Substitutions in an antibody Fv directed at a Chromatiaceae DNA polymerase beta

A tryptophan, set in a helix alongside a tyrosine, an arginine and two alanines, was the most distinctive residue of the site examined here. Beside this helix lay a short strand and loops bearing several aspartates. The target was DNA polymerase beta from Chromatiaceae, possibly a single domain of it, and the binder was an antibody Fv. Nothing was tested at the bench: all structures and all effects on binding were computed.

Target sequence: MQPTADNTRPPFDFSKLKARWAREQAETSAESSRLRDQVSREVPPILRRYGVGRAYLFGSIAEGRAHARSDVDLLVMDVPAAIYWDLRHDLEQALGRPLDLLTQDDDPVLVGKIIARGELIDGPHP

Starting Fv: VH: EVQLQESGAELVRPGTSVKMSCKAAGYTFTSYLMGWVKQRPGHGLEWIGDIYPSTGGTNYNEKFKGKATLTADTSSSTAYMQLSSLTSEDSALYYCARNSLGPRSGFSYWGQGTLVTVSA VL: DIVMTQSPASLSASVGETVTITCRASENVMNYLTWYQQKQGKSPQLLVYNTDNLAEGVPSRFSGSGSGTQFSLKINSLQPEDFGSYYCQHGYKLPFTFGTGTKLEIK

Modelled complex:
Amino acid sequence: MQPTADNTRPPFDFSKLKARWAREQAETSAESSRLRDQVSREVPPILRRYGVGRAYLFGSIAEGRAHARSDVDLLVMDVPAAIYWDLRHDLEQALGRPLDLLTQDDDPVLVGKIIARGELIDGPHP
Amino acid sequence: EVQLQESGAELVRPGTSVKMSCKAAGYTFTSYLMGWVKQRPGHGLEWIGDIYPSTGGTNYNEKFKGKATLTADTSSSTAYMQLSSLTSEDSALYYCARNSLGPRSGFSYWGQGTLVTVSA
Amino acid sequence: DIVMTQSPASLSASVGETVTITCRASENVMNYLTWYQQKQGKSPQLLVYNTDNLAEGVPSRFSGSGSGTQFSLKINSLQPEDFGSYYCQHGYKLPFTFGTGTKLEIK
Repeated sequence: MQPTADNTRPPFDFSKLKARWAREQAETSAESSRLRDQVSREVPPILRRYGVGRAYLFGSIAEGRAHARSDVDLLVMDVPAAIYWDLRHDLEQALGRPLDLLTQDDDPVLVGKIIARGELIDGPHP
Repeated sequence: EVQLQESGAELVRPGTSVKMSCKAAGYTFTSYLMGWVKQRPGHGLEWIGDIYPSTGGTNYNEKFKGKATLTADTSSSTAYMQLSSLTSEDSALYYCARNSLGPRSGFSYWGQGTLVTVSA
Repeated sequence: DIVMTQSPASLSASVGETVTITCRASENVMNYLTWYQQKQGKSPQLLVYNTDNLAEGVPSRFSGSGSGTQFSLKINSLQPEDFGSYYCQHGYKLPFTFGTGTKLEIK
């Protein structure tokens, strides 16, 4: 966009705004990739130790929208209620951040949506 | 219909123990955690702990470790709580309450409460 | 332990009014916030689970909202049967804790 000869003030320069948005998107994408990689590396061995079923990543990390304070959102199937808190503790310790851990015992509509659209990170593909 | 029927009121002496029961009906007893909650005037509601009947696995509020012991008998669909070394601070209304479907979140069904009165 | 603080501690209102009760958690409990109603001499009853899901049989004039550390229970068009005590409770981590309670009284 070019200023005109009659303009005594320069036009608003959107290039700085565009540059900031691009930097923010790149940072979010990089953070999401880093967290996704951490989850894929650290979560499956813990799940296998507990003998639980398939696991799905969902939420901001799976969608590429994570920021530094984002929680990890996991759905893990076949988790007995008796081991839930031990499993969550070990996962949170390994990930070093808050975890929202859903299981087959959560709202079946939400569980179904996560299975359909979430990122499988442990267990056989459907 | 889900029902939790608790045992009757107890009048007991300090230093003794009491064991109360919670008989479950209308659902698969072994599929849900059974929680226990204390209520006293002026102290509100306090979570004591829970038990998973199929395994006998328990979680206790640290405040009640050594005070409360949770057990379950799957053959009679009955959960039990024993309180030991009773003091006047243990005088309260005690509820059994079934968790919702999973280990988190609230209690979908409550018993009618067992009143424990500790009196010299 | 997570401290759950309700306000107001008591509230007087007339039938037909709309009231809001709040619950504050000392730590982030995500959406694992439950509301109970307890009428005089009765056990608590589940009203709302996971912040905004109405329990079976609960009238639509009840609604929950919030997230993290700040939560509200709203009762539209109060009915005579709505008077009693209300408690919030978090289910995010052990130990579970209950709010301090709100007594809703008829004006």

Residues are numbered sequentially along each chain rather than by an antibody scheme. Binder residues carry the label VH or VL, and unlabelled residues belong to the target.

In the starting model, VH Pro103, VH Arg104, VL Leu94 and VL Phe96 gathered around Trp85, with the first two also resting on Tyr84. VH Arg104 additionally formed hydrogen bonds to Tyr84 and the backbone of Leu101, and a salt bridge with Asp106. VH Leu33 lay against Ala81, VH Tyr52 against Ala81 and Ala82, and VH Leu101 against Asp105. VL Met30 contacted Asp71 and Asp100, VL Tyr32 was hydrogen-bonded to Asp100, and the backbone of VL Tyr92 to Arg88. Each candidate was made from, and compared with, the best design up to that point, here called the working design.

(1) VH N59I ranked worse and was set aside. The asparagine, in CDR-H2, had only grazed Trp85, and with isoleucine there the complex could not be modelled with confidence. So slight a contact did not explain the loss, although a branched hydrophobic side chain may have fitted poorly at the rim of the interface.

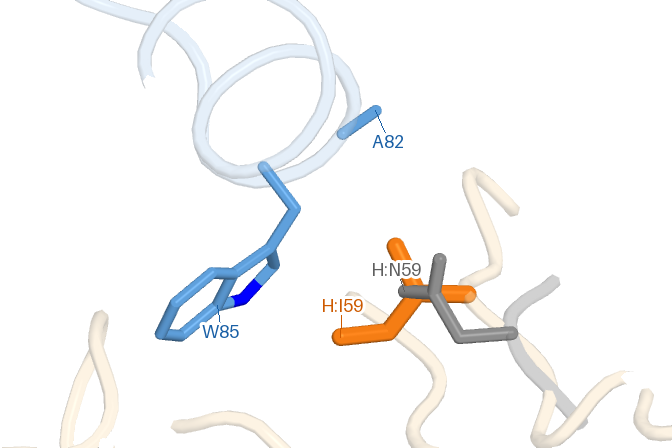
VH N59I near Ala82 and Trp85, with the old side chain in gray, the new one in orange and target residues in blue, as in all close-ups. In every panel, a dashed line is a polar contact in that particular model; some don't hold up in repeat predictions, and the text doesn't count them.

(2) For VH T55W + VL Y32H, predicted binding was far weaker, and no reliable pose emerged. VH Thr55 in CDR-H2 had lightly brushed Ala82, while VL Tyr32 in CDR-L1 had made the hydrogen bond to Asp100. Tryptophan might have crowded the helix, or the shorter histidine might have fallen short of the aspartate; the pair could not distinguish these possibilities.

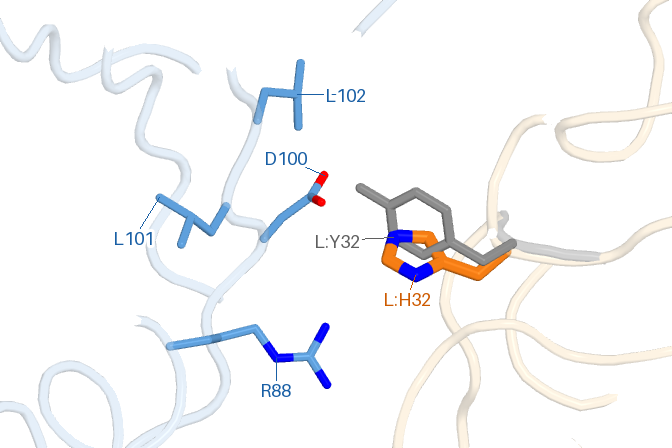
VL Y32H laid onto the earlier pose, with Arg88, Asp100, Leu101 and Leu102.

(3) VH P103R + VL Y32D brought a large predicted loss. The proline in CDR-H3 had rested on Tyr84 and Trp85, and the candidate had no dependable pose. Arginine exchanged a compact ring for a long charged chain, while aspartate put a negative charge where the tyrosine had bonded to the likewise negative Asp100. Either change could have been responsible.

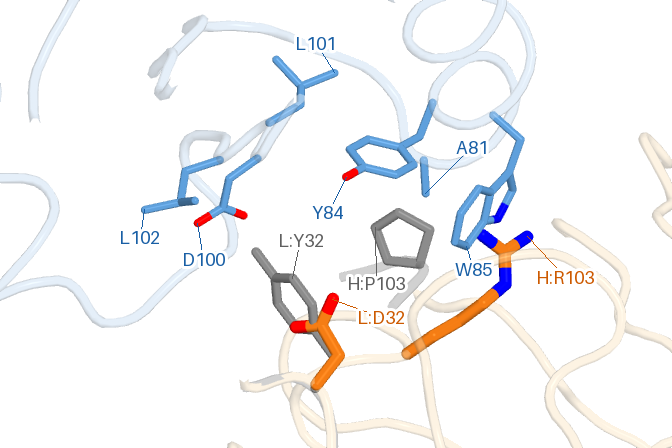
VH P103R + VL Y32D laid onto the earlier pose, with Ala81, Tyr84, Trp85, Asp100, Leu101 and Leu102.

(4) VL G91S was predicted to stabilize the complex and became the working design. This CDR-L3 position was in marginal contact with Trp85 both before and after. Elsewhere, VH Pro103 ceased to pack on Trp85 and VL Tyr32 lost its hydrogen bond to Asp100. The contacts therefore did not account for the gain; serine, being less flexible than glycine, may have steadied the loop.

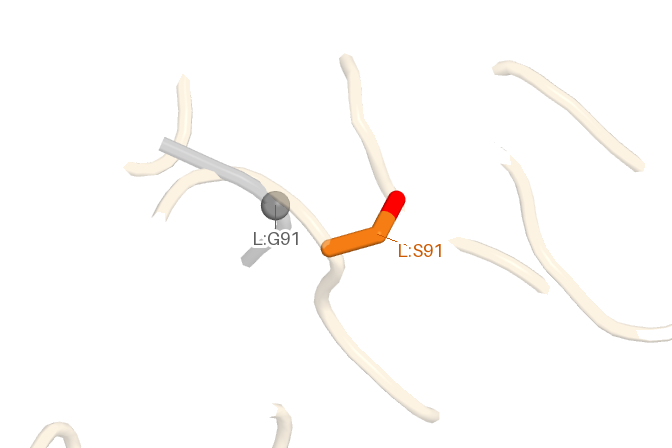
VL G91S, with no target residue near enough to be drawn.

(5) The predicted effect of VH P103D + VL Y92P was strongly negative, and the Fv could not be placed reliably. VH Pro103 had by now settled against Ala81 and Tyr84, a largely nonpolar surface with little to offer a carboxylate. VL Tyr92 in CDR-L3 had bonded to Arg88 through its backbone, whose geometry proline could have distorted. Neither explanation was tested separately.

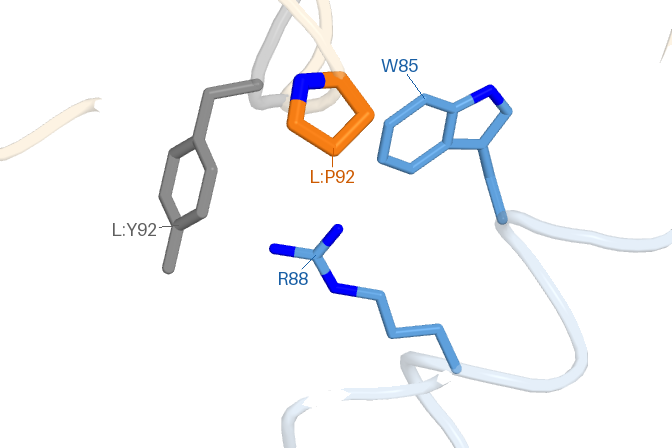
VL Y92P laid onto the earlier pose, with Trp85 and Arg88.

(6) VH T55S + VL M30R gave a predicted gain, and both substitutions were carried forward. VH Ser55 skimmed Ala82 much as the threonine had. In CDR-L1, VL Met30 had retained only a faint contact with Asp100, whereas the arginine formed a salt bridge with Asp71. A long cationic side chain suited this acidic patch and was the likelier source of the gain, although it was not tried alone.

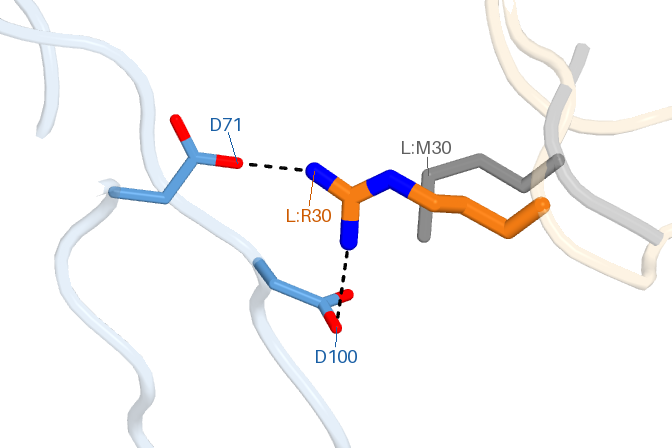
VL M30R beside Asp71 and Asp100.

(7) VH R104M + VL F96I ranked far worse and yielded no trustworthy pose. In the working design, VH Arg104 of CDR-H3 lay against Tyr84 and Trp85, hydrogen-bonded to Tyr84 and the Leu101 backbone, and paired with Asp100 and Asp106, despite the like charge of Arg88 nearby. Methionine could imitate its aliphatic stem but not its polar interactions. Isoleucine meanwhile removed the CDR-L3 ring that VL Phe96 had set against Trp85, so both changes plausibly contributed.

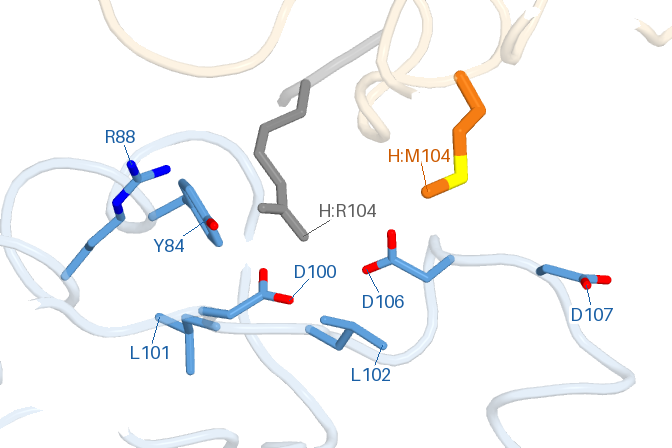
VH R104M laid onto the earlier pose, with Tyr84, Arg88, Asp100, Leu101, Leu102, Asp106 and Asp107.

(8) With VL K93I, predicted binding was weaker. Lysine and isoleucine alike made only glancing contact with Trp85 and Arg88 from CDR-L3, leaving the loss unexplained by contacts. This peripheral position may have been better served by a polar side chain.

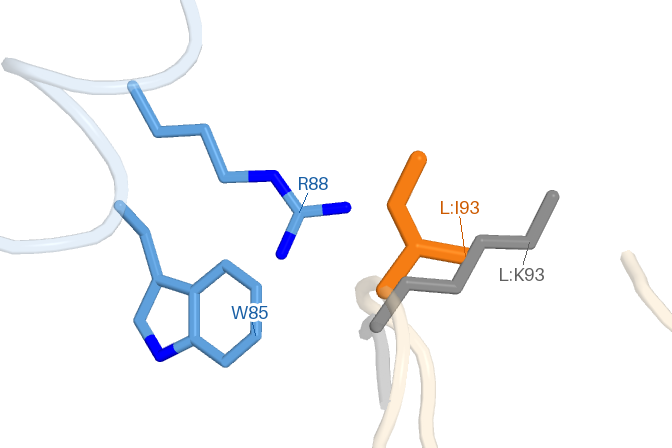
VL K93I near Trp85 and Arg88.

(9) VH Y52A + VL Y32I left the ranking essentially unchanged and was not adopted. In CDR-H2, alanine kept the contact with Ala82 but gave up that with Ala81. VL Tyr32 had been only loosely associated with Asp100, Leu102 and Asp106, and isoleucine made no lasting contact. VH Pro103 regained Trp85, while VH Leu33 lost Ala81 and VH Arg104 lost its bond to the Leu101 backbone. Neither tyrosine appeared indispensable in this background, although opposing effects may have cancelled.

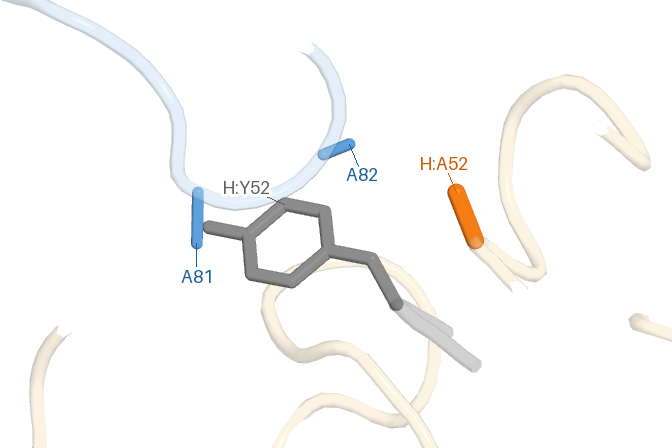
VH Y52A facing Ala81 and Ala82.

(10) VH L33A + VL K93S ranked better and was taken as the working design. Shortening the CDR-H1 leucine removed its contact with Ala81, and VH Leu101 also came away from Asp105. VL Ser93 stayed at the fringe of Trp85 and Arg88, like the lysine before it. No new contact explained the gain. Serine may have helped by removing a positive charge near Arg88 while remaining polar, unlike the isoleucine of candidate 8, but the alanine could equally have eased the fit.

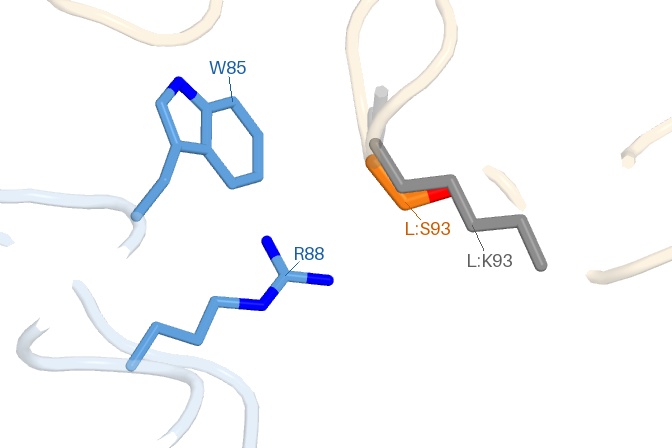
VL K93S near Trp85 and Arg88.

(11) VH Y52L + VL F96W was predicted to destabilize the complex severely. Leucine held Ala82 but not Ala81, which VH Pro103 also lost, and the tryptophan scarcely reached Trp85, where the phenylalanine had packed. Because alanine at VH position 52 had been tolerated in candidate 9, suspicion fell more on the larger ring at VL position 96, though this was not isolated.

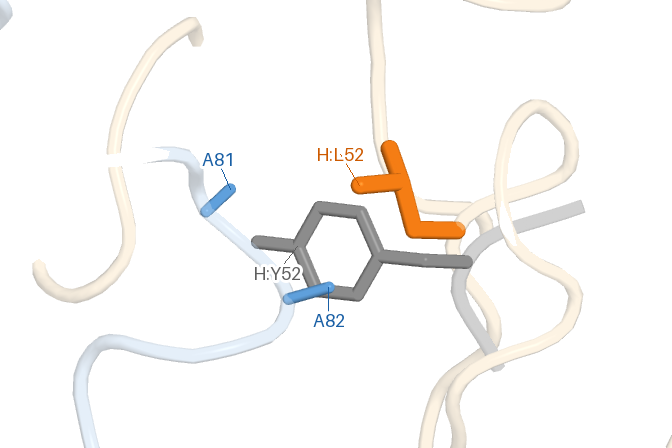
VH Y52L facing Ala81 and Ala82.

(12) A large predicted loss followed VH Y52P + VH G102S, with no credible pose. The tyrosine had covered Ala81 and Ala82, and the CDR-H3 glycine had just reached Asp105. Both substitutions restricted the backbone, so a change in the shape of either loop was a reasonable, unconfirmed explanation.

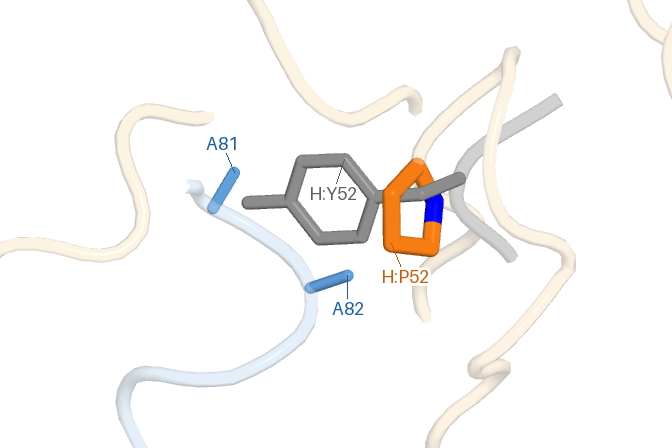
VH Y52P facing Ala81 and Ala82.

(13) The predicted effect of VL F96L was negative. Phenylalanine had packed against Trp85, whereas leucine kept no stable contact with the target. This single substitution suggested that hydrophobicity alone was insufficient. Taken with candidates 7 and 11, it pointed to a preference for the size and flat shape of a phenyl ring.

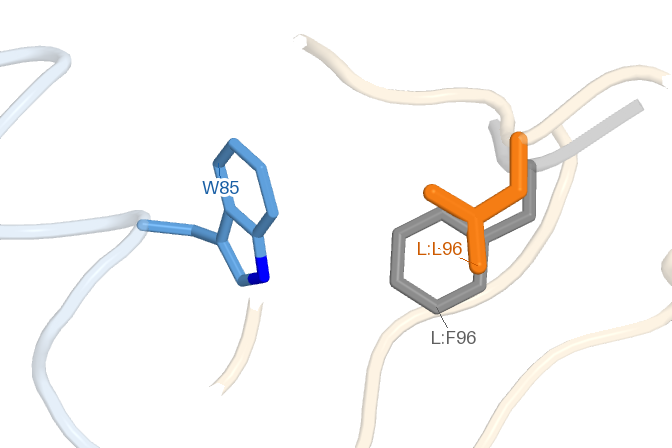
VL F96L beside Trp85.

(14) VH S55D + VL S93Y ranked much worse, and its pose was uncertain. Both serines had sat at the edge of the interface, the VH one near Ala82 and the VL one near Trp85 and Arg88. An added charge at the first or a bulky ring at the second may have been hard to accommodate, but such light contacts did not identify a cause.

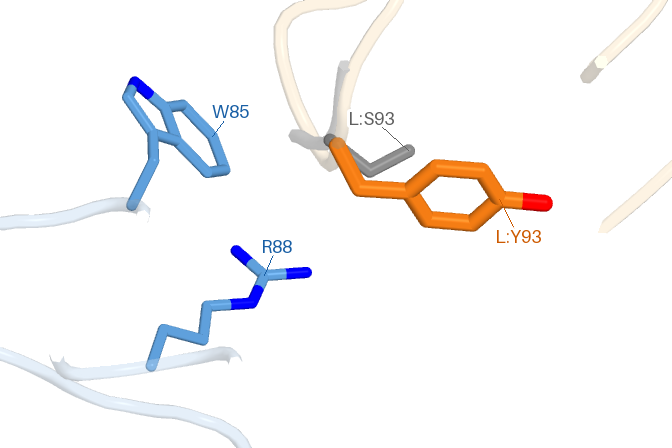
VL S93Y laid onto the earlier pose, with Trp85 and Arg88.

(15) Predicted binding was much weaker for VH P103Y + VL R30I, which gave no convincing pose. VL Arg30 had by this stage formed salt bridges with both Asp71 and Asp100, which isoleucine could not reproduce. Tyrosine also replaced the small ring fitted against Ala81 and Tyr84 with a much larger one. The two effects could not be separated.

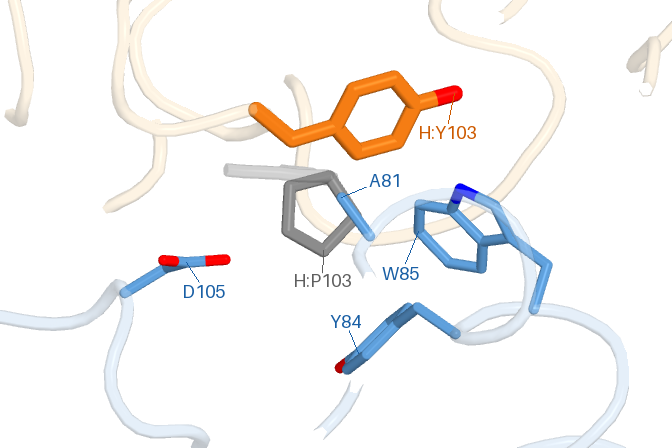
VH P103Y laid onto the earlier pose, with Ala81, Tyr84, Trp85 and Asp105.

The best design overall was candidate 10, which carried VH L33A + T55S and VL M30R + G91S + K93S. It ranked far better than the starting Fv, and its interface was predicted with confidence.

Final Fv: VH: EVQLQESGAELVRPGTSVKMSCKAAGYTFTSYAMGWVKQRPGHGLEWIGDIYPSSGGTNYNEKFKGKATLTADTSSSTAYMQLSSLTSEDSALYYCARNSLGPRSGFSYWGQGTLVTVSA VL: DIVMTQSPASLSASVGETVTITCRASENVRNYLTWYQQKQGKSPQLLVYNTDNLAEGVPSRFSGSGSGTQFSLKINSLQPEDFGSYYCQHSYSLPFTFGTGTKLEIK

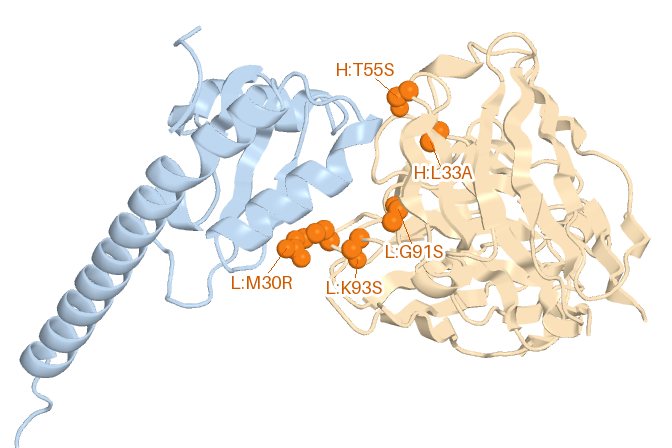
The whole final complex, with the target in pale blue, the binder in pale orange and the side chains that differ from the start as orange spheres.

The predictions favored a binder that met the helix with close nonpolar packing and the aspartates with positive charge. Trp85 was covered by VL Leu94 and VL Phe96, and phenylalanine at the latter position was the best-supported preference. VH Pro103 fitted against Ala81 and Tyr84, while VH Arg104 packed on Tyr84 and Trp85, hydrogen-bonded to Tyr84 and the Leu101 backbone, and paired with Asp100. Every replacement of these two VH residues fared badly, though always alongside another substitution. VL Arg30 supplied the charge for Asp71 and Asp100, and the VL Tyr92 backbone engaged Arg88. VH Tyr52, on Ala81 and Ala82, and VL Tyr32, finally hydrogen-bonded to Asp106, seemed more open to change.

Around this core, the predictions favored small side chains: serine at VH 55, VL 91 and VL 93, and alanine at VH 33, although only the serine at VL 91 was assessed alone. They argued against isoleucine at VH 59 or VL 93 and leucine at VL 96. More tentatively, they discouraged bulky rings at the rim, new prolines in the contacting loops, acidic residues facing the helix or the aspartates, and the removal of either arginine.